# Fitting a nanobody to an ArnR1-like winged helix domain

This site mixes two kinds of chemistry. Phenylalanines and aliphatic side chains offer surface to bury, but lysines and glutamates lie among them, and a binder must cover the first group without stranding the second away from water. The target is an ArnR1-like winged helix-turn-helix domain-containing protein from a Candidatus Bathyarchaeota archaeon. All structures and effects on binding described here come from computation, not from experiment.

Target sequence: MAFERKFQLVKAVLLKLEKKPMRWTPLLKAMIQECGSPPRLYYTLKFLEKNGFAEKILIKDKPHWNITPKGRELLKALLFDAKN

Starting nanobody (VHH): QVQLQESGGGLVQAGGSLRLSCAASGRNVSDLLIGWFRQAPGKEREFVAAIIWSLDLTNYADSVKGRFTISRDNAKNTVYLQMNSLKPEDTAVYYCAARRLYSSSTYFDYWGQGTQVTVSS

Structure prediction before any mutation:
Amino acid sequence: MAFERKFQLVKAVLLKLEKKPMRWTPLLKAMIQECGSPPRLYYTLKFLEKNGFAEKILIKDKPHWNITPKGRELLKALLFDAKN
Amino acid sequence: QVQLQESGGGLVQAGGSLRLSCAASGRNVSDLLIGWFRQAPGKEREFVAAIIWSLDLTNYADSVKGRFTISRDNAKNTVYLQMNSLKPEDTAVYYCAARRLYSSSTYFDYWGQGTQVTVSS
């Protein structure tokens, strides 16, 4: 997939995190078919974190990835309709 | 508020290359999601590629992945579509379109006039 590191993968990750915060291993299991490798998911999450779309939070003292309000706005924008 | 002008279309043989340009002008161009769409005679308009300007985040239709590349030039407020390994099936009018990234609507509100790409066998 020529865009595997950007648009489609960003959207897919945000869709998973919109449902609930997730630890690394469950998120990787949910994403492996789309991302193809652990490093690609990691770089996607770091991109999201750097830009304020995702963050790490503690739930029962364990880090979870979580979508931010800014990330919800980006997800909404990524759900566009090609027809006008 | 935003004006788009396509250029770079033409006639090319199969296997050849073309680069389309979309010059954007108006307010807050950096807030745009810009896309390329195409329409062949008798067919519905289809998505080709898009870029989120501020993030340099790109997406492609399956039919063009690996052959087409979308990019931007901040200094020129221009988006490019590099089209390589062109096929007769790529023949269409190509449109540049834009929307505000964080708009409440998901529709593209700004459209260029289109540029014809014709790929001969």
């Amino acid at each position: 997939m020529a865009f595997e590191r950007k648009f489609q993968l960003v959207k897919a990750v945000l869709l998973k995190l919109e449902k609930k915060p997730m630890r690394w291993t469950p998120l990787l299991k949910a994403m492996i078919q789309e991302c193809g490798s652990p490093p690609r998911l990691y770089y996607t999450l770091k991109f999201l974190e750097k830009n304020g779309f995702a963050e790490k939070i503690l739930i029962k003292d364990k880090p979870h990835w979580n979508i931010t309000p800014k990330g919800r706005e980006l997800l909404k924008a990524l759900l566009f309709d090609a027809k006008n | 508020q935003v004006q788009l002008q396509e250029s770079g279309g033409g006639l090319v043989q199969a296997g050849g290359s073309l680069r389309l340009s979309c010059a954007a002008s108006g307010r807050n161009v950096s807030d745009l999601l810009i896309g390329w769409f195409r329409q062949a005679p008798g067919k519905e308009r289809e998505f080709v590629a898009a870029i989120i300007w501020s993030l340099d985040l790109t997406n492609y239709a399956d039919s063009v992945k690996g052959r087409f590349t979308i990019s931007r030039d901040n200094a020129k407020n221009t988006v490019y579509l590099q089209m390589n390994s062109l096929k007769p099936e790529d023949t269409a009018v190509y449109y540049c379109a834009a929307r505000r990234l964080y708009s409440s609507s998901t529709y593209f509100d700004y459209w260029g006039q289109g540029t014809q790409v014709t790929v001969s066998s």

Numbering runs sequentially along each chain, without an antibody scheme. Substitutions are always in the binder, and each round is made from the running best and compared with it.

## The CDR2 and CDR3 contacts

Round 1 tries Y102E in CDR3, where the tyrosine lies against target E73 and L74. The variant ranks worse, and the model cannot place it reliably. Plausibly, this version of the loop needs the ring to cover L74, and a carboxylate near E73 is a poor replacement.

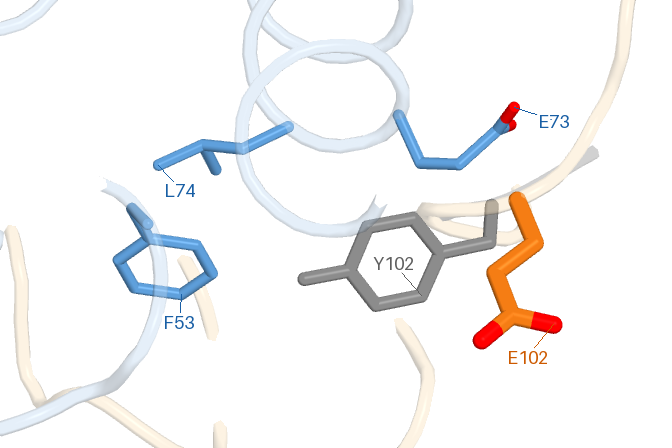
Y102E near target F53, E73 and L74, with the old side chain gray, the new one orange and target residues blue, as in all close-ups. Here and below, any dashes link polar atoms that lie close in one sampled model; a bond that most other predictions lack is treated as absent in the text.

In round 2, L55V shortens a CDR2 leucine that touches target F53 and L74. Predicted binding is reduced. The binding mode becomes uncertain, perhaps because valine cannot reach as far into this nonpolar patch.

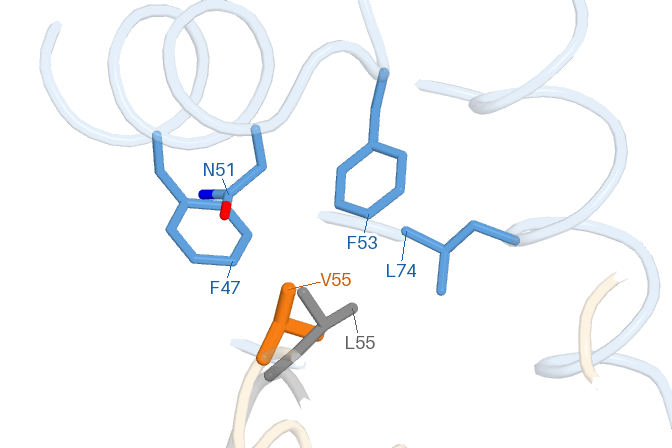
L55V beside target F47, N51, F53 and L74.

Round 3 makes L101D at a CDR3 leucine resting on target A77. The predicted effect is strongly negative, with no dependable pose. An alanine methyl group offers nothing to compensate a charge removed from water, which is the likely cost.

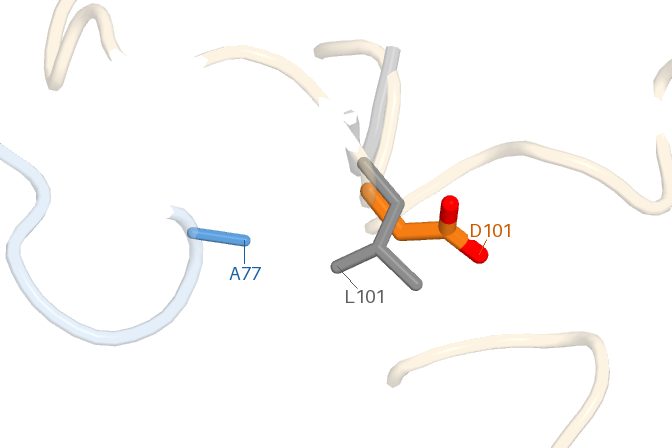
L101D, laid onto the earlier design's pose, with target A77.

CDR2's L57 nestles among target K6, F7 and V10, and round 4 tests L57Y. This ranks far worse. No clear arrangement emerges, and I suspect a space that suits leucine cannot take a long, rigid ring with a polar tip.

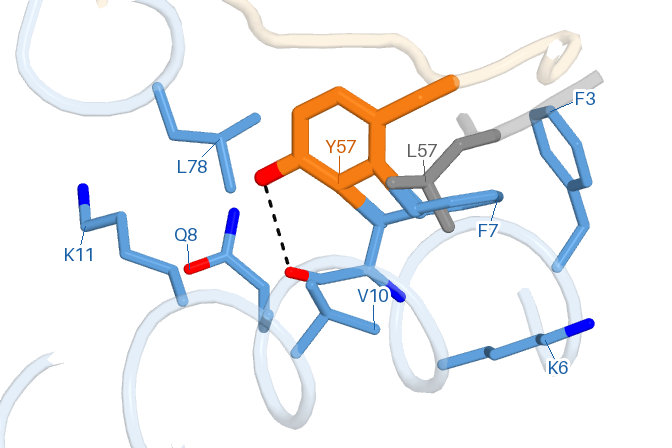
L57Y among target F3, K6, F7, V10 and L78.

Round 5 combines L57E+T58S+Y102V+F108P. Besides the L57 and Y102 contacts, this involves T58, whose backbone hydrogen-bonds to that of target F7, and F108, which meets target F80. The variant is predicted to bind much more weakly and has no settled pose. Several hydrophobic contacts are altered together, so no single substitution can be blamed.

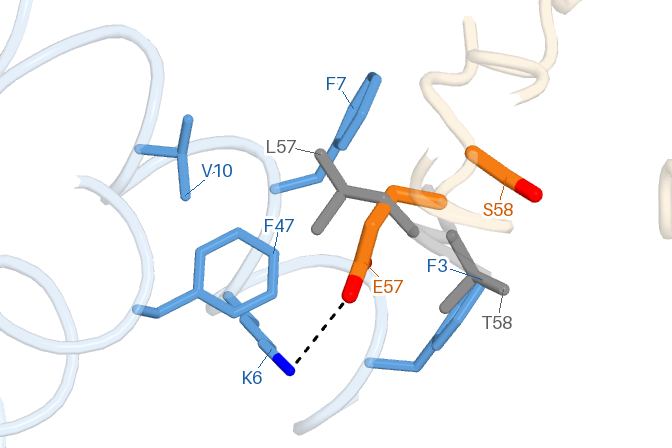
L57E and T58S with target F3, K6, F7, V10 and F47.

Round 6 is R99Y, replacing a CDR3 arginine that hydrogen-bonds to the backbone of target A77. Predicted binding falls sharply. The model gives no trustworthy complex, though a stiff aromatic ring may simply fit badly here. The starting design remains the running best.

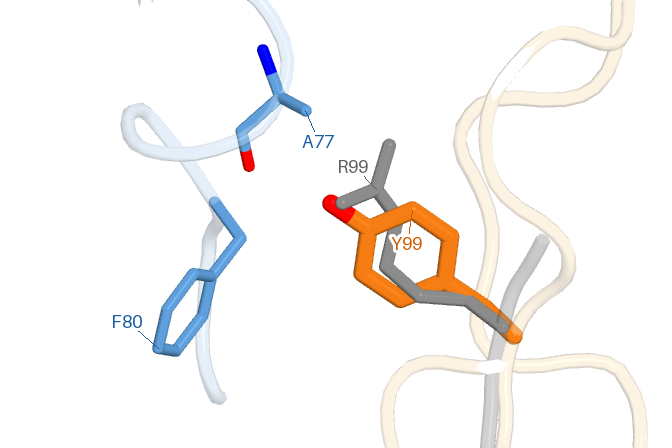
R99Y, laid onto the earlier design's pose, near target A77 and F80.

## The loops along target residues 73 to 80

Round 7 brings I52V+T58M+L101I+S103G. Beforehand, I52 touches target F7, T58 has its backbone bond to F7, L101 touches target A77, and S103 has no steady partner. The combination ranks better and becomes the running best.

I101 now spans target L74 and A77, and the G103 backbone hydrogen-bonds to target E73, while V52 only grazes target L78 and M58 only grazes F7. Elsewhere, binder N59 gains a hydrogen bond to target Q8, R99 rests against A77, and T106 reaches target K76. CDR3 seems to sit more closely on the helix, but the credit belongs to the set.

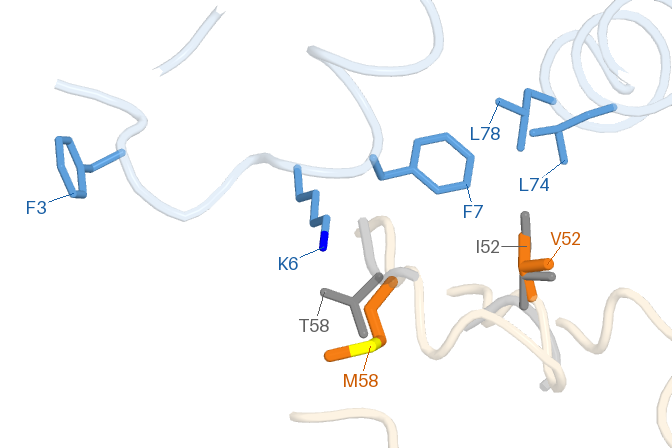
T58M and I52V near target F3, K6, F7, L74 and L78.

In round 8, S104G removes a CDR3 side chain that has no steady contact with the target. The predicted effect is positive, and the glycine is kept. It makes no steady contact either, and binder T106 loses target K76, so the contacts do not explain the gain. Glycine may allow a more comfortable turn.

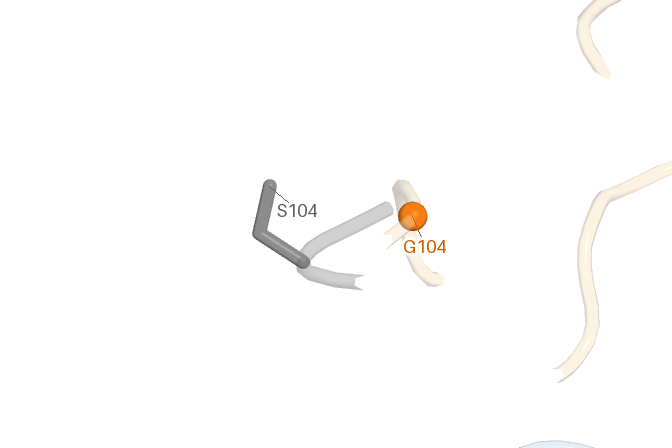
S104G, with no target residue close enough to be drawn.

Round 9 tries R99I, with the arginine now lying against target A77. This variant is predicted to bind more tightly and is carried forward. I99 touches target F80, and binder T106 recovers K76. A compact hydrophobic group probably suits the edge of F80 better than a charged one. The earlier tyrosine, although tested in another background, suggests that shape matters too.

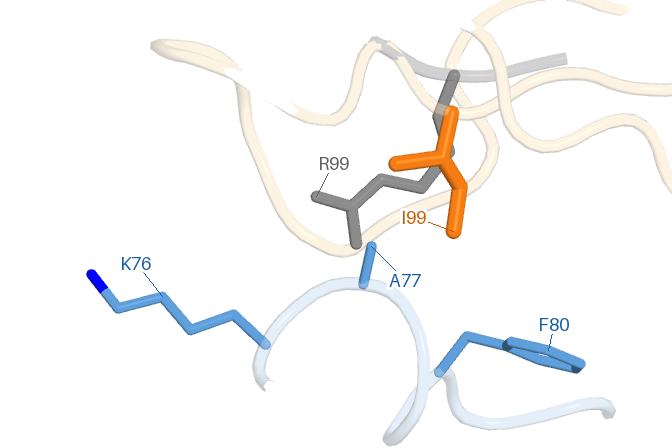
R99I beside target K76, A77 and F80.

## Around target F7 and F80

Binder N59 in CDR2 touches target F7 and hydrogen-bonds to target Q8 when round 10 makes it N59F. The result ranks far worse, and its placement is uncertain. Phenylalanine cannot make that hydrogen bond, and its bulk may crowd the helix.

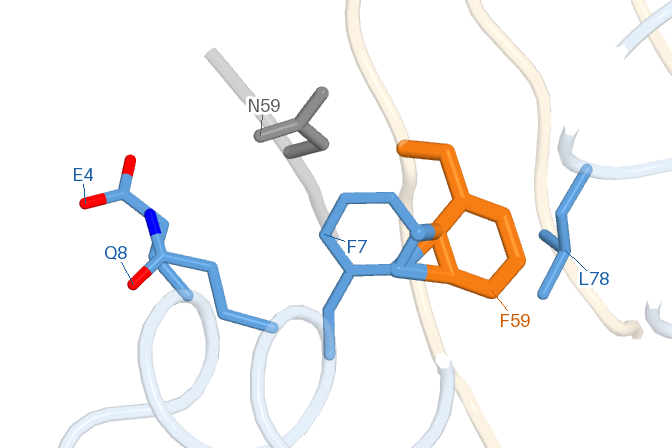
N59F near target E4, F7, Q8 and L78.

Round 11, F108Y, adds a hydroxyl to the CDR3 ring that meets target F80. Predicted binding is greatly reduced. Y108 still touches F80 and binder Y107 joins it, but binder L33, F47 and A50 all lose their hold on that residue. The hydroxyl appears to displace F80 from a pocket built jointly by the loops and framework.

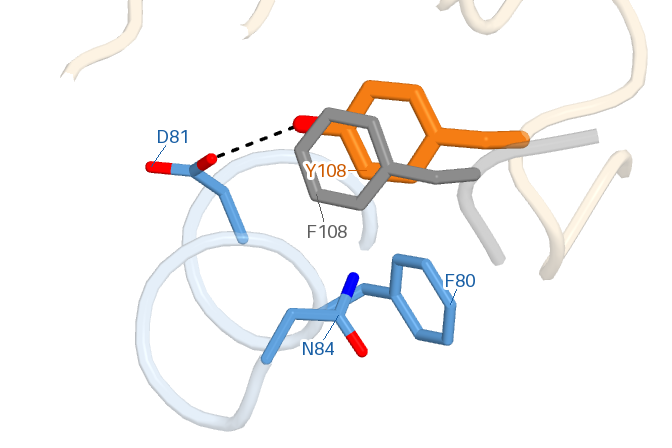
F108Y with target F80, D81 and N84.

## The face opposite target E73 and L74

Round 12 returns to Y102E, with the tyrosine now lying against target K70 and E73. This time it ranks better and becomes the running best. E102 only brushes E73. Binder V52 gains target L74, I99 gains A77, and I101 trades A77 for E73, while binder L55 loses L74 and L57 loses target F47.

Why the reversal? In round 1 the tyrosine helped cover L74, whereas here I101 already does so, which may make the ring dispensable. No salt bridge to K70 is seen, so the benefit may come from the neighbours resettling.

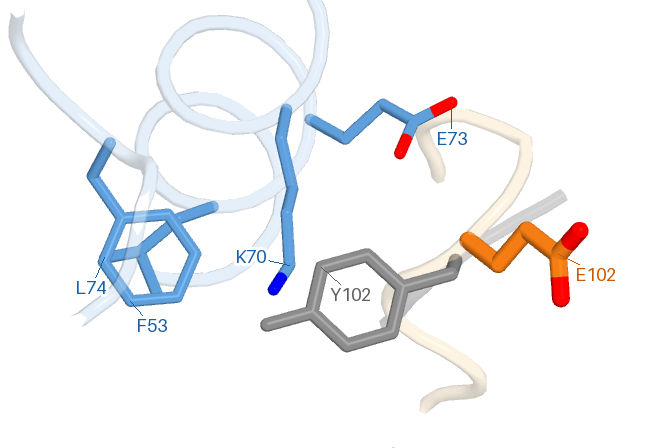
Y102E near target F53, K70, E73 and L74.

Round 13 applies D56E+L57S+I101S+T106G. D56 has no steady partner, L57 sits among target K6, F7 and V10, I101 covers target E73 and L74, and T106 touches target K76. The predicted effect is strongly negative, and no reliable complex forms in the model. Stripping hydrophobic anchors from both loops is a plausible cause, though the substitutions cannot be separated.

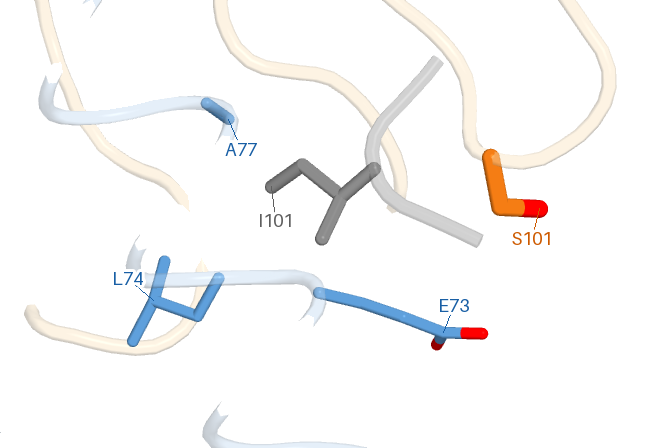
I101S, laid onto the earlier design's pose, with target E73, L74 and A77.

Round 14 changes only the isoleucine over target E73 and L74, with I101K. It ranks far worse and cannot be docked with confidence. Lysine might look like a partner for E73, but with aspartate also disfavored here, the position seems to need nonpolar cover for the helix more than a charge of either sign.

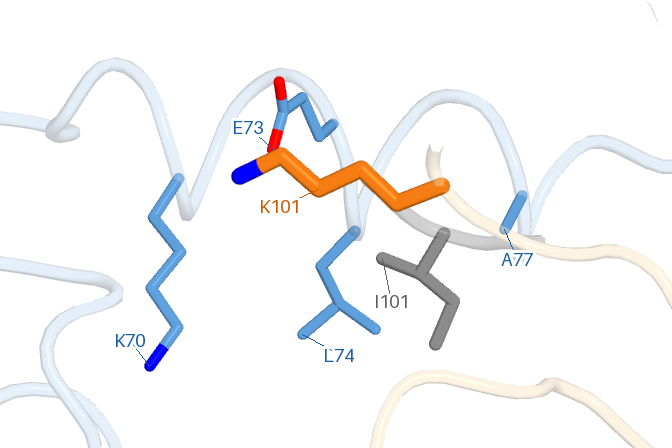
I101K, laid onto the earlier design's pose, near target K70, E73, L74 and A77.

## Target K76 and the CDR2 side

In round 15, T106R lengthens the CDR3 residue touching target K76. Predicted binding is essentially unchanged, so the running best keeps threonine. Arginine maintains the contact, suggesting enough exposure here for the like charges to stay apart.

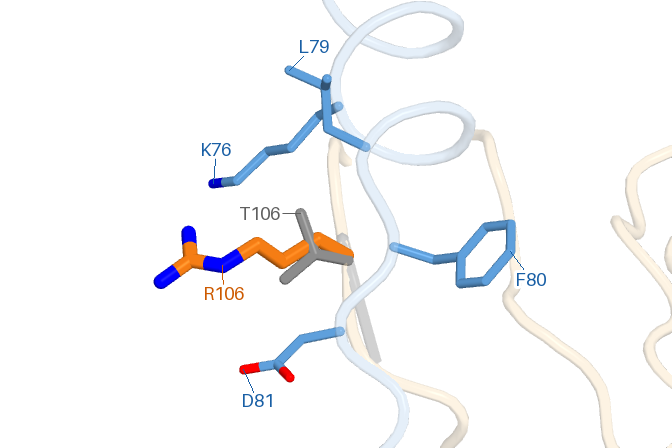
T106R beside target K76, L79, F80 and D81.

Round 16 tests D56W at a CDR2 aspartate without a steady target contact. The variant is predicted to bind far more weakly. Tryptophan only skims target F3, while binder A50 loses target F80, I99 loses A77, and G104 loses a backbone hydrogen bond to K76. Such distant losses suggest that the whole nanobody shifts.

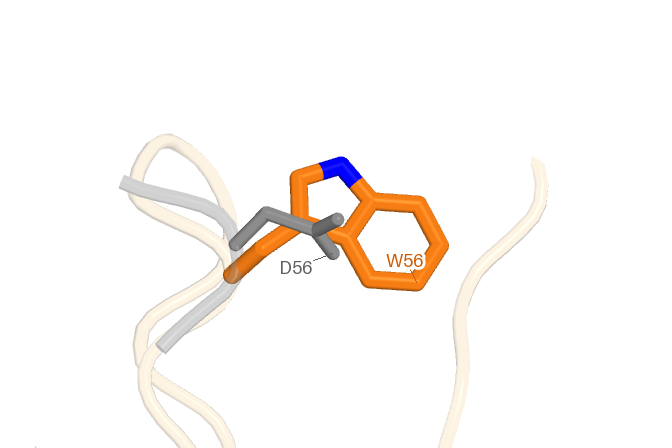
D56W, with no target residue close enough to be drawn.

Round 17 makes N59M, where the asparagine touches target F7 but no longer shows its bond to Q8. Predicted binding drops steeply, leaving the pose undetermined. Since phenylalanine and methionine both fare badly, I infer that small size or polarity matters here, beyond that particular hydrogen bond.

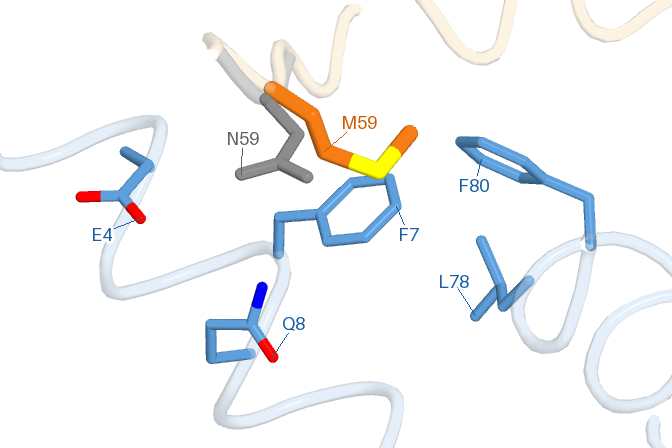
N59M, laid onto the earlier design's pose, near target E4, F7, Q8 and L78.

Round 18 combines L55F+I101T+G104I+S105Q. L55 lies against target F47, N51 and F53, and I101 against target E73 and L74. The G104 backbone hydrogen-bonds to target K76, and the S105 backbone to that of target A77. The variant ranks far worse, with no credible pose. Crowding at 55, thinner cover at 101 or a distorted turn could each contribute.

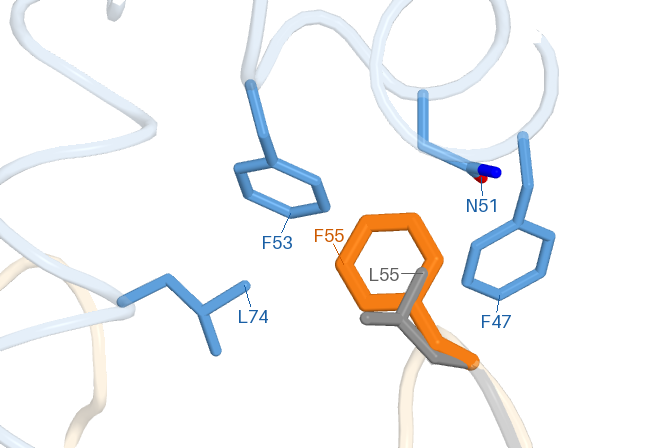
L55F, laid onto the earlier design's pose, with target F47, N51, F53 and L74.

Round 19 tries A50K+L55I+L57N+I101G. A50 in CDR2 touches target F80, L55 meets target F47, N51 and F53, L57 meets target K6, F7 and V10, and I101 covers target E73 and L74. Predicted binding is much reduced, and the model finds no convincing fit. Every main hydrophobic patch is disturbed at once, so the individual costs are unknown.

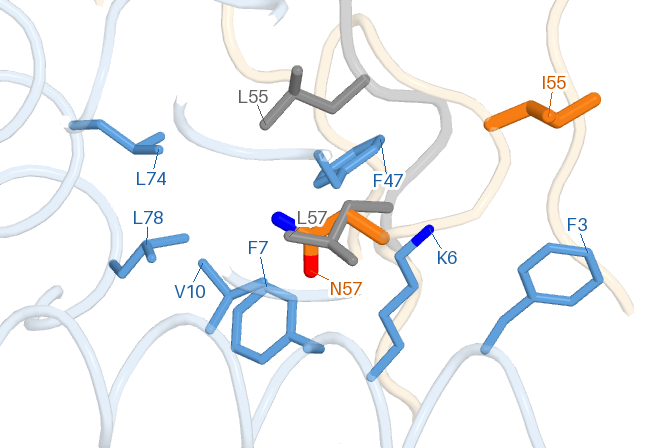
L57N and L55I, laid onto the earlier design's pose, near target F3, K6, F7, V10, F47 and L74.

## The whole interface

The overall best is the round 12 design, carrying I52V+T58M+R99I+L101I+Y102E+S103G+S104G. It ranks far better than the start, and its interface is modelled with confidence.

Final sequence: QVQLQESGGGLVQAGGSLRLSCAASGRNVSDLLIGWFRQAPGKEREFVAAIVWSLDLMNYADSVKGRFTISRDNAKNTVYLQMNSLKPEDTAVYYCAAIRIEGGSTYFDYWGQGTQVTVSS

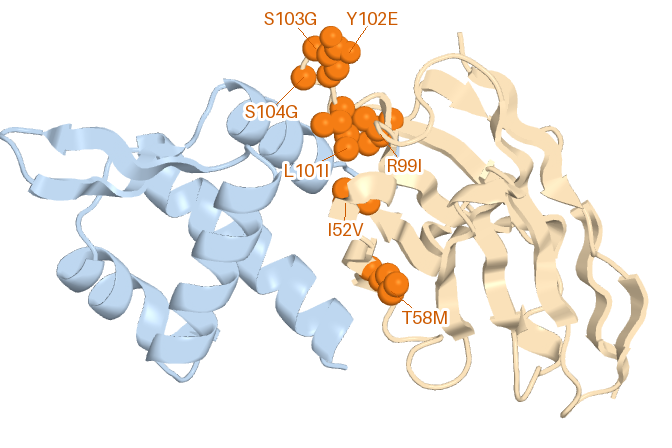
The final complex, with the target pale blue, the binder pale orange and side chains that differ from the start as orange spheres.

The predictions favor a close hydrophobic enclosure for target F80, supplied by binder L33, F47, A50, I99 and F108. Position 108 prefers phenylalanine to tyrosine, and 99 does best with a compact aliphatic group. On the neighbouring helix, binder V52 and I101 cover target L74, while the backbone of G103, G104 and S105 hydrogen-bonds to target E73, K76 and A77. Glycine is favored at 104, and glutamate at 102 only in the remodelled loop. Position 106 accepts threonine or arginine.

In CDR2, the predictions favor leucine at 55 against target F47, N51 and F53, leucine at 57 against target K6, F7 and V10, and the small, polar N59 beside F7. Binder M58 touches target F3, and framework K65 forms a salt bridge with target E4, though neither is tested alone. The changes to avoid, by these predictions, are a charge at 101, a shorter side chain at 55, large aromatics at 56, 57 or 99, and larger nonpolar groups at 59.